Client: Which surface of this Actinomycetes inorganic pyrophosphatase does my nanobody cover?

The target is: MTGTSDRYFAALDELVGTSRVVIDRPAGTAHPRVPQAIYPLDYGYLDGTTGGDGDGIDVFVGVEEGLGVVGVLLTADVAKRDVEVKVLLDCSALEIVAARAFVSEVLEIGGVLVRRSPEREQAG

The starting nanobody is: QVQLVESGGALVQPGGSLRLSCAASGFTLSGTASRWYRQAPGKEREWVAGMNELVGLTSYEDSVKGRFTISRDDARNTVYLQMNSLKPEDTAVYYCNVYGDGDYWGQGTQVTVSS

Modelled complex:
Amino acid sequence: MTGTSDRYFAALDELVGTSRVVIDRPAGTAHPRVPQAIYPLDYGYLDGTTGGDGDGIDVFVGVEEGLGVVGVLLTADVAKRDVEVKVLLDCSALEIVAARAFVSEVLEIGGVLVRRSPEREQAG
Amino acid sequence: QVQLVESGGALVQPGGSLRLSCAASGFTLSGTASRWYRQAPGKEREWVAGMNELVGLTSYEDSVKGRFTISRDDARNTVYLQMNSLKPEDTAVYYCNVYGDGDYWGQGTQVTVSS
């Protein structure tokens, strides 16, 4: 049963490890279309990958480097007719809460957090 | 023109303390995420500590937890790394890193812990 989510996150580990992380919305900067919305942590994409929108897979990057992929935010934006996966990379528990709140409460996009299981973390 | 300049590296005995500084110019540190890295000779650069002021977070690599403290002084536009109970394995060049409107690194400051 639990092996299925392990494979999903292991695949994300490989995508992150083989892609360049590009930050184009650093922490403290305003969202380009919602100027009062301030990114609570670094945000960007995995260069060389394809996300739901045809651009690179979106990523929030925390300050706890070496922690790895800790979860994803699944977003559904009815106005854009779009669903996406946003990877949570190197995010502490506080940064995960902040990223979810930013998406759900500040940007008002439907978002679901899927945390990676701590008991299932596999050393590579 | 954006610049990060580290200082405070020195030769110290085991058990000693140092405070490293990373002074930023050309941009404001307030609201950004800051990190310290280190690189020992012949080794890859490794993350040591990070802070995200917007969420009130500091975090540390396991081997330095309880000994090192990252902090920031917004009035001086400077990030600090207070290093206590230094060990020989802490010997490295220490770099600060800030993501601003680009990825910025300092030149590094040498810390040597030796009897």

Consultant: Mostly loops: the target's Ile23, Pro26 to Gly28, Tyr39 to Asp42 and Gly62 to Glu65, with a helix carrying Glu95 alongside. The patch mixes hydrophobic side chains with acidic ones. Numbering is sequential along each chain, with no antibody scheme. All structures and binding outcomes here are computed rather than measured.

Client: The binder's Ala33 in CDR1 grazes the target's Ala27, Asp42 and Val63, and its Leu57 in CDR2 rests against the target's Val63, Ser92 and Glu95. Tell me if Ala33Gly with Leu57Lys compromises binding.

Consultant: Yes, predicted binding is badly compromised, and no reliable pose emerges. Glycine may loosen CDR1, or lysine may suit the spot beside the target's Val63 poorly; the pair cannot be separated.

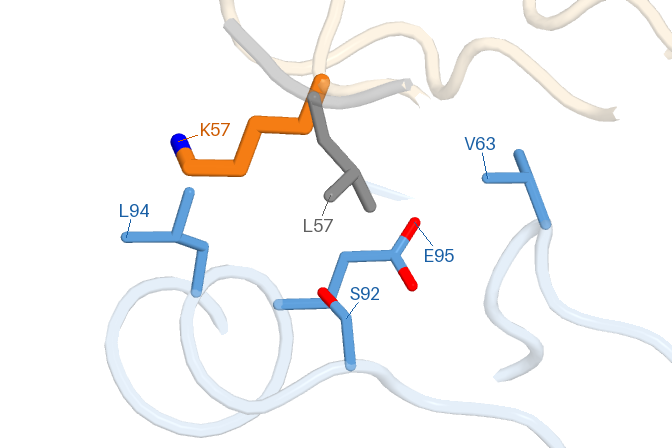
Leu57Lys overlaid on the earlier pose near the target's Val63, Ser92 and Glu95, with the old side chain gray, the new one orange and target residues blue. In every panel, a dashed line is a polar contact in that particular model; the discussion ignores those that don't recur across predictions.

Client: The binder's Leu54 in CDR2 lies against the target's Ala27 and Pro40. Does Leu54Phe tend to improve or spoil binding?

Consultant: It is predicted to spoil it severely. The variant has no dependable placement, perhaps because the ring is too bulky there.

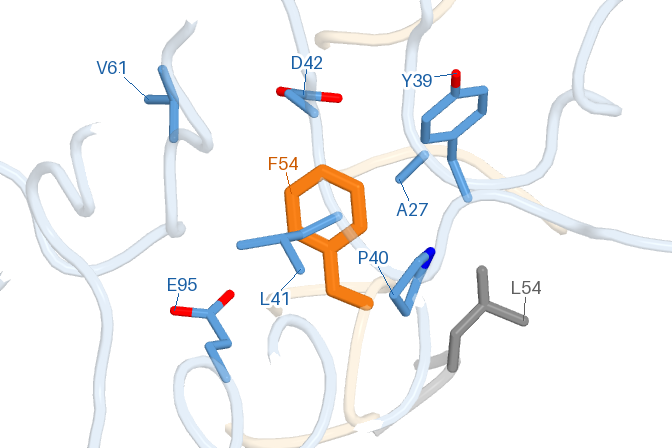
Leu54Phe overlaid on the earlier pose near the target's Ala27 and Pro40.

Client: Does Leu54Met, at that same contact, leave binding unchanged?

Consultant: No, predicted binding goes far down, again without a credible pose. Methionine is hydrophobic too, so its longer, unbranched shape may be the trouble.

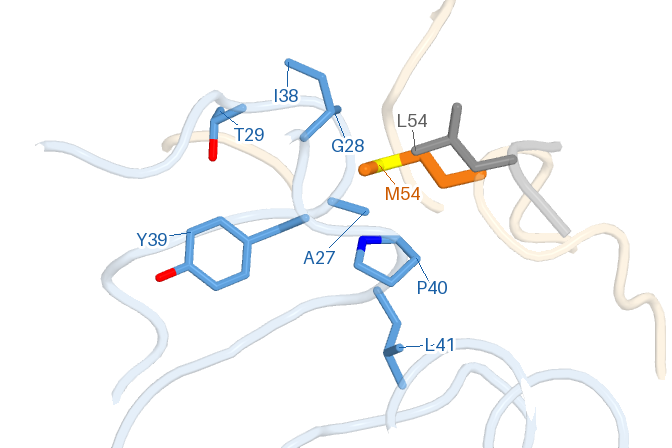
Leu54Met overlaid on the earlier pose near the target's Ala27, Tyr39 and Pro40.

Client: The binder's Arg35 in CDR1 forms a salt bridge with the target's Asp42, hydrogen-bonds to its Gly62 backbone and touches its Val63. Should Arg35Phe be considered a gain-of-binding variant?

Consultant: No, it loses heavily in the prediction, and its position on the target becomes uncertain. Phenylalanine supplies neither the charge nor the hydrogen bond, which probably explains the loss.

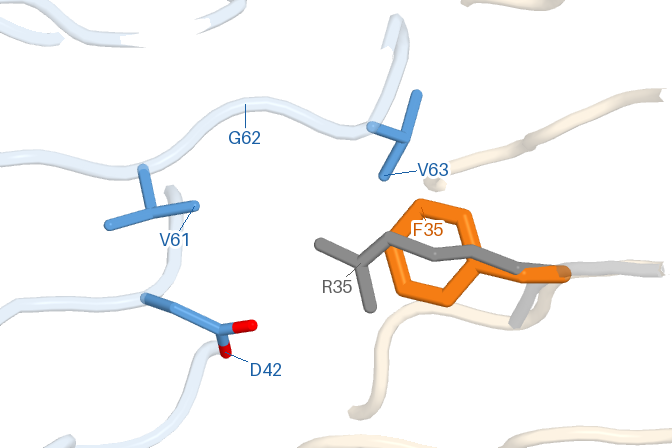
Arg35Phe overlaid on the earlier pose near the target's Asp42, Gly62 and Val63.

Client: The binder's Gly31 in CDR1 shares a backbone hydrogen bond with the target's Gly28, and its Gly50 in CDR2 skims the target's Val63. Rate Gly31Tyr with Gly50Ile as positive, negative or null for affinity.

Consultant: Strongly negative, by the prediction, with no trustworthy pose. Either large side chain could crowd a place where glycine allows a close approach.

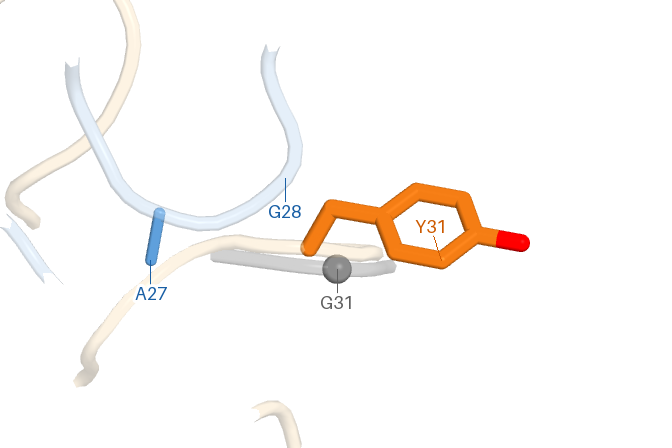
Gly31Tyr overlaid on the earlier pose near the target's Ala27 and Gly28.

Client: The binder's Tyr99 in CDR3 leans on the target's Ile23 and Asp42. Tell me if Tyr99Arg compromises binding.

Consultant: It doesn't; predicted binding strengthens greatly, and this becomes the running best. Arginine keeps the contact with the target's Ile23 and adds a salt bridge to its Asp42. That charge pairing plausibly outweighs the loss of a hydrogen bond between the binder's Asn52 and the target's Glu95.

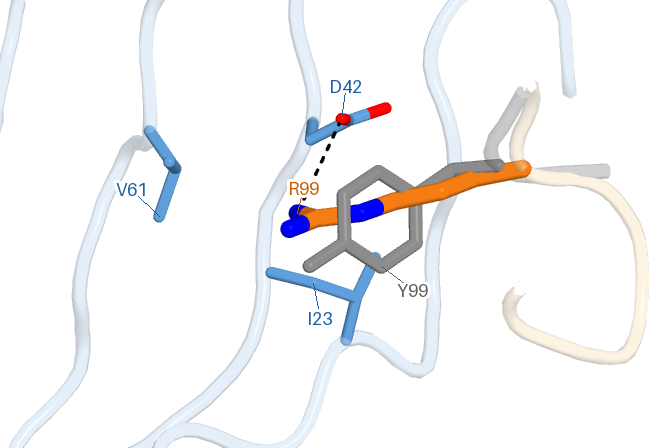
Tyr99Arg beside the target's Ile23, Asp42 and Val61.

Client: In that design, the binder's Ala33 brushes the target's Ala27 and Val63, and its Val55 in CDR2 sits on the target's Pro40. Would Ala33Pro with Val55Pro improve or spoil binding?

Consultant: The pair is expected to spoil it badly, and no convincing complex forms. Proline restricts the backbone and removes an amide hydrogen, so either swap could distort its loop.

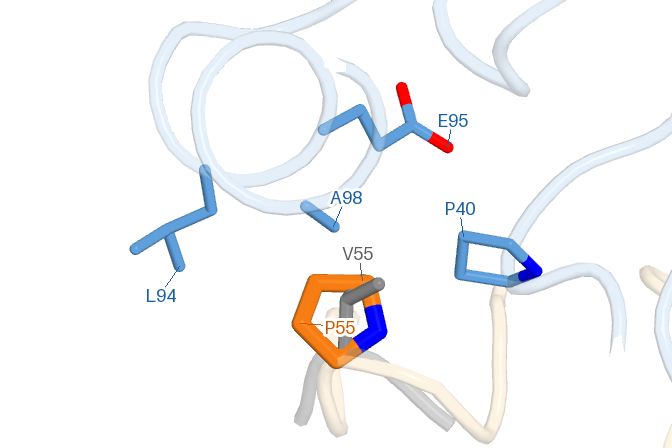
Val55Pro near the target's Pro40, Leu94, Glu95 and Ala98.

Client: The binder's Leu54 still contacts the target's Ala27 and Pro40. Does Leu54Ile leave binding unchanged?

Consultant: Yes, essentially unchanged in the prediction, so the running best keeps leucine. Isoleucine touches the same partners, suggesting that a compact, branched side chain fits.

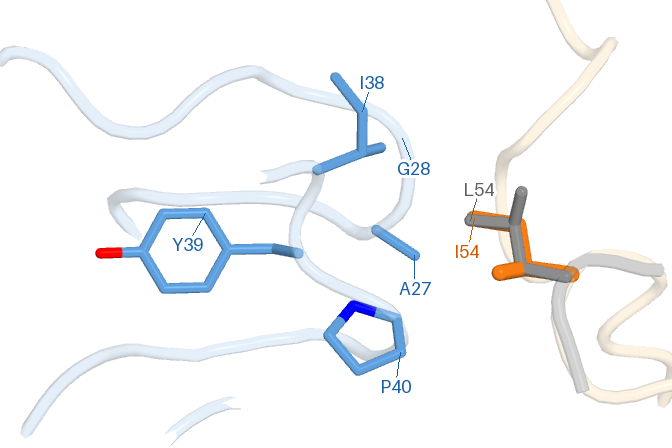
Leu54Ile beside the target's Ala27 and Pro40.

Client: The binder's Leu54 and Val55 both meet the target's Pro40. Is Leu54Ala with Val55Ile a gain-of-binding variant?

Consultant: No, predicted binding is neutral, and neither swap is kept. The binder's Ala54 has no lasting contact, while its Ile55 settles against the target's Glu95 and Ala98. Either leucine's packing is dispensable or isoleucine compensates for it.

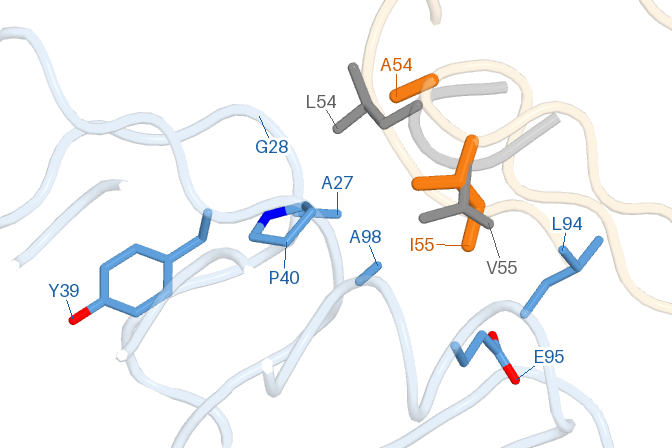
Leu54Ala and Val55Ile near the target's Ala27, Pro40, Glu95 and Ala98.

Client: The binder's Thr32 in CDR1 only just reaches the target's Ala27, and its Asn52 in CDR2 hydrogen-bonds to the backbone of the target's Pro40. How do you rate Thr32Tyr with Asn52Val?

Consultant: Very negative for predicted affinity. The binder's Tyr32 merely grazes the target's Ala27 and Thr29, and its Leu54 loses Ala27. Its Val52 touches the target's Val63 but cannot make the side-chain hydrogen bond. That missing bond is a likely cause, though tyrosine may contribute.

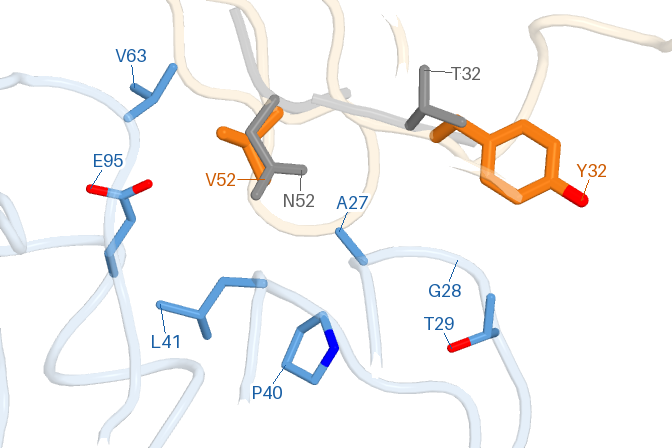
Asn52Val and Thr32Tyr near the target's Ala27, Thr29, Pro40 and Val63.

Client: The binder's Thr32 has that faint contact with the target's Ala27, and its Leu57 lies against the target's Val63, Ser92 and Glu95. Tell me if Thr32Lys with Leu57His compromises binding.

Consultant: It doesn't; predicted binding plainly improves, and both swaps join Arg99 in the running best. The binder's His57 hydrogen-bonds to the target's Glu64 and Ser92 and nestles against that serine, while its Lys32 hardly engages. The binder's Asn52 regains the target's Val63 and Glu95. In exchange, its Trp47 loses the target's Val63 side chain, its Leu54 loses Ala27, and its Ser59 loses a hydrogen bond to Glu64. Histidine seems well matched to this polar edge, but neither swap is isolated.

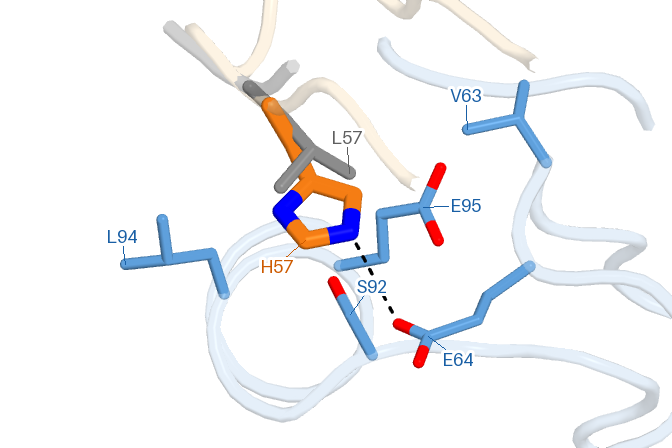
Leu57His beside the target's Val63, Glu64, Ser92 and Glu95.

Client: The binder's Gly100 in CDR3 skims the target's Pro26. Does Gly100Arg tend to improve or spoil binding?

Consultant: It seems to do neither in the prediction, and is not kept. The new arginine forms a salt bridge with the target's Asp90, and the binder's Arg99 gains a hydrogen bond to the target's Ile23 backbone. The contacts don't explain why these bring no benefit.

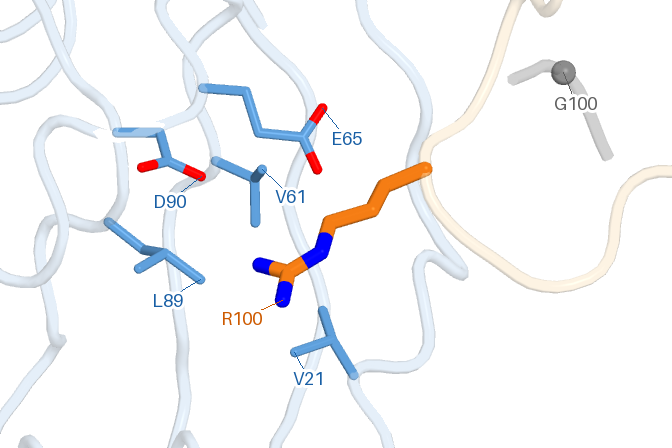
Gly100Arg near the target's Glu65, Leu89 and Asp90, with the old binder overlaid on the new pose.

Client: The binder's Gly50 lightly touches the target's Val63, and its Leu54 now rests only on the target's Pro40. Does Gly50Ser with Leu54Phe leave binding unchanged?

Consultant: No, predicted binding falls sharply. Serine presses against the target's Val63 and phenylalanine against its Pro40, but the binder's Trp47 loses contact with the target's Glu64, and its His57 loses the hydrogen bond to Ser92. Added bulk may shift the interface. Leu54Phe is the suspect, given its result alone, although serine is not cleared.

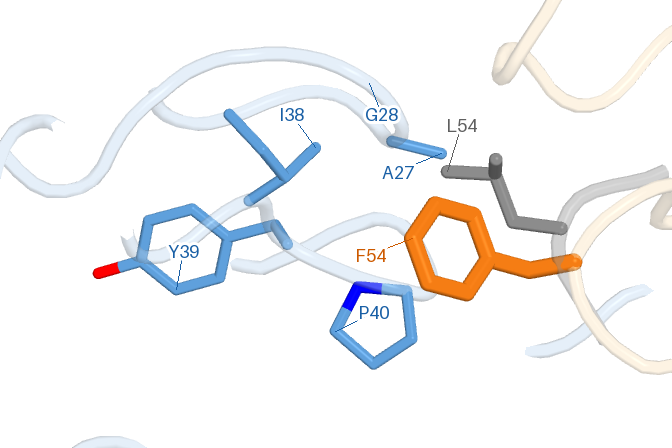
Leu54Phe beside the target's Ala27, Tyr39 and Pro40.

Client: The binder's Arg99 touches the target's Ile23 and pairs with its Asp42, and the binder's Gly100 grazes the target's Pro26. Should Arg99Thr with Gly100Lys count as a gain of binding?

Consultant: No, the predicted loss is large, and no firm pose remains. Threonine may be too short to span the target's Ile23 and Asp42. A positive residue is tolerated at binder position 100, which points toward threonine without proving it.

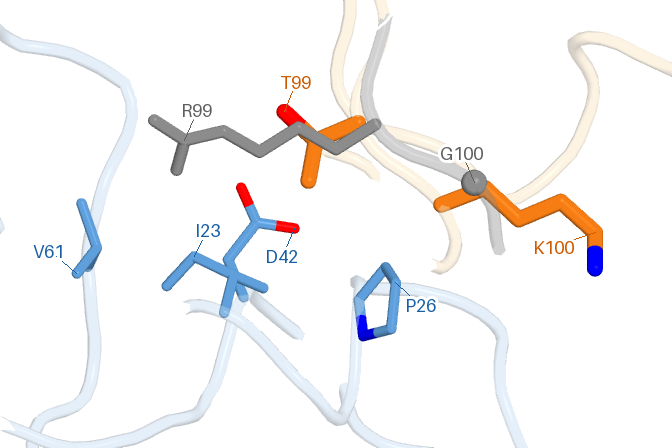
Arg99Thr and Gly100Lys overlaid on the earlier pose near the target's Ile23, Pro26 and Asp42.

Client: The binder's Gly31 still has its backbone hydrogen bond with the target's Gly28. Rate Gly31Asn for affinity.

Consultant: Null, most likely, by the prediction, so glycine stays. Asparagine only brushes the target's Ala27 and Gly28, and the hydrogen bond disappears, suggesting that it is not essential.

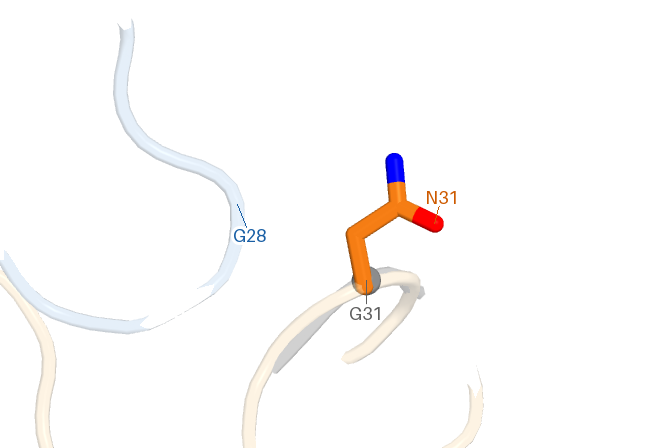
Gly31Asn beside the target's Gly28.

Client: Again the binder's Arg99 meets the target's Ile23 and Asp42, with its Gly100 just reaching the target's Pro26. Tell me if Arg99Tyr with Gly100Ala compromises binding.

Consultant: It doesn't; predicted binding clearly strengthens, making this the running best. The restored tyrosine gives up the salt bridge but lies against the target's Ile23, Asp42 and now Pro26, which alanine barely reaches. Alanine may steady CDR3 so that the ring sits better. Arginine's earlier advantage therefore seems to depend on its surroundings, which now also include the binder's Lys32 and His57.

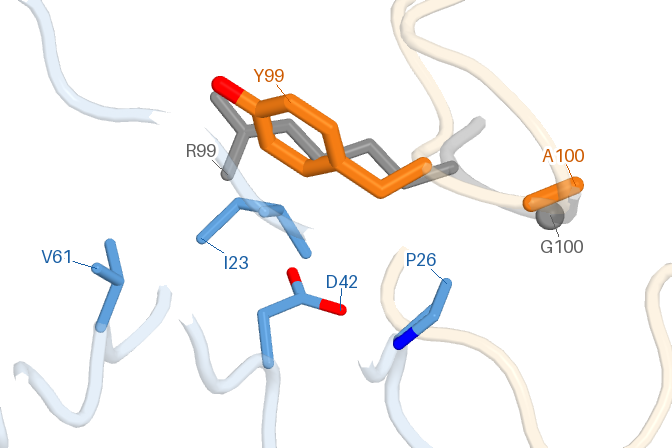
Arg99Tyr and Gly100Ala beside the target's Ile23, Pro26 and Asp42.

Client: The binder's Leu54 touches the target's Pro40, and its Val55 contacts the target's Pro40, Leu94, Glu95 and Ala98. Does Leu54Asp with Val55Ala improve or spoil binding?

Consultant: It is predicted to spoil it greatly, leaving no reliable placement. Aspartate brings negative charge toward an already acidic surface, and alanine trims a hydrophobic contact. Either could be responsible.

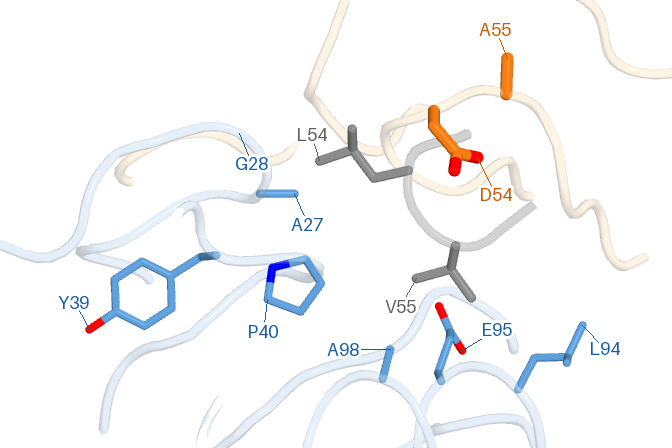
Val55Ala and Leu54Asp overlaid on the earlier pose near the target's Pro40, Leu94, Glu95 and Ala98.

Client: Which design comes out best overall?

Consultant: The one carrying Thr32Lys, Leu57His and Gly100Ala, with the original Tyr99 restored. Its predicted binding is far better than the start's, and its modelled interface is confident.

Its sequence is: QVQLVESGGALVQPGGSLRLSCAASGFTLSGKASRWYRQAPGKEREWVAGMNELVGHTSYEDSVKGRFTISRDDARNTVYLQMNSLKPEDTAVYYCNVYADGDYWGQGTQVTVSS

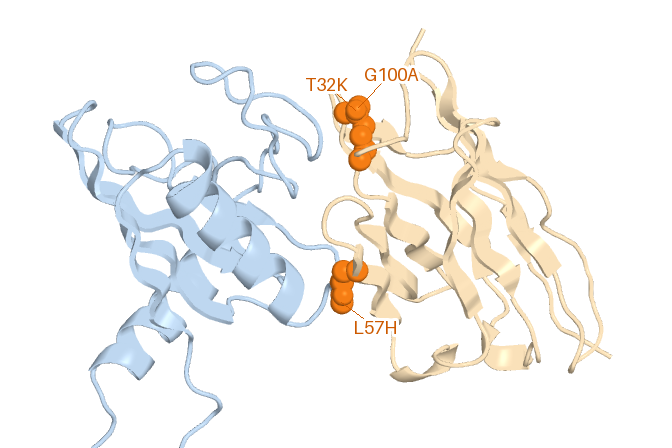
The whole final complex, with the target pale blue, the binder pale orange and side chains that differ from the start as orange spheres.

Client: What does this target want from a binder?

Consultant: The predictions favor polar anchors surrounded by well-fitted packing. The binder's Arg35 supplies charge for the target's Asp42 and a hydrogen bond to its Gly62 backbone, and the binder's Asn52 bonds to the target's Pro40 backbone. The framework's Tyr37 and Trp47, never varied here, hold the target's Val63 to Glu65 stretch.

At binder position 57, they favor histidine, alongside Lys32, reaching the target's Glu64 and Ser92. Position 99 suits a large side chain spanning the target's Ile23 and Asp42: arginine, or tyrosine with Ala100 beside it. Position 54 accepts leucine or isoleucine by the target's Pro40, and position 55 suits a branched hydrophobic residue facing the helix.

They disfavor removing the binder's Arg35 and placing phenylalanine or methionine at 54. On weaker evidence, from paired swaps, they also disfavor losing Asn52, enlarging Gly50, shortening residue 99, putting an acid at 54 and adding prolines at 33 and 55.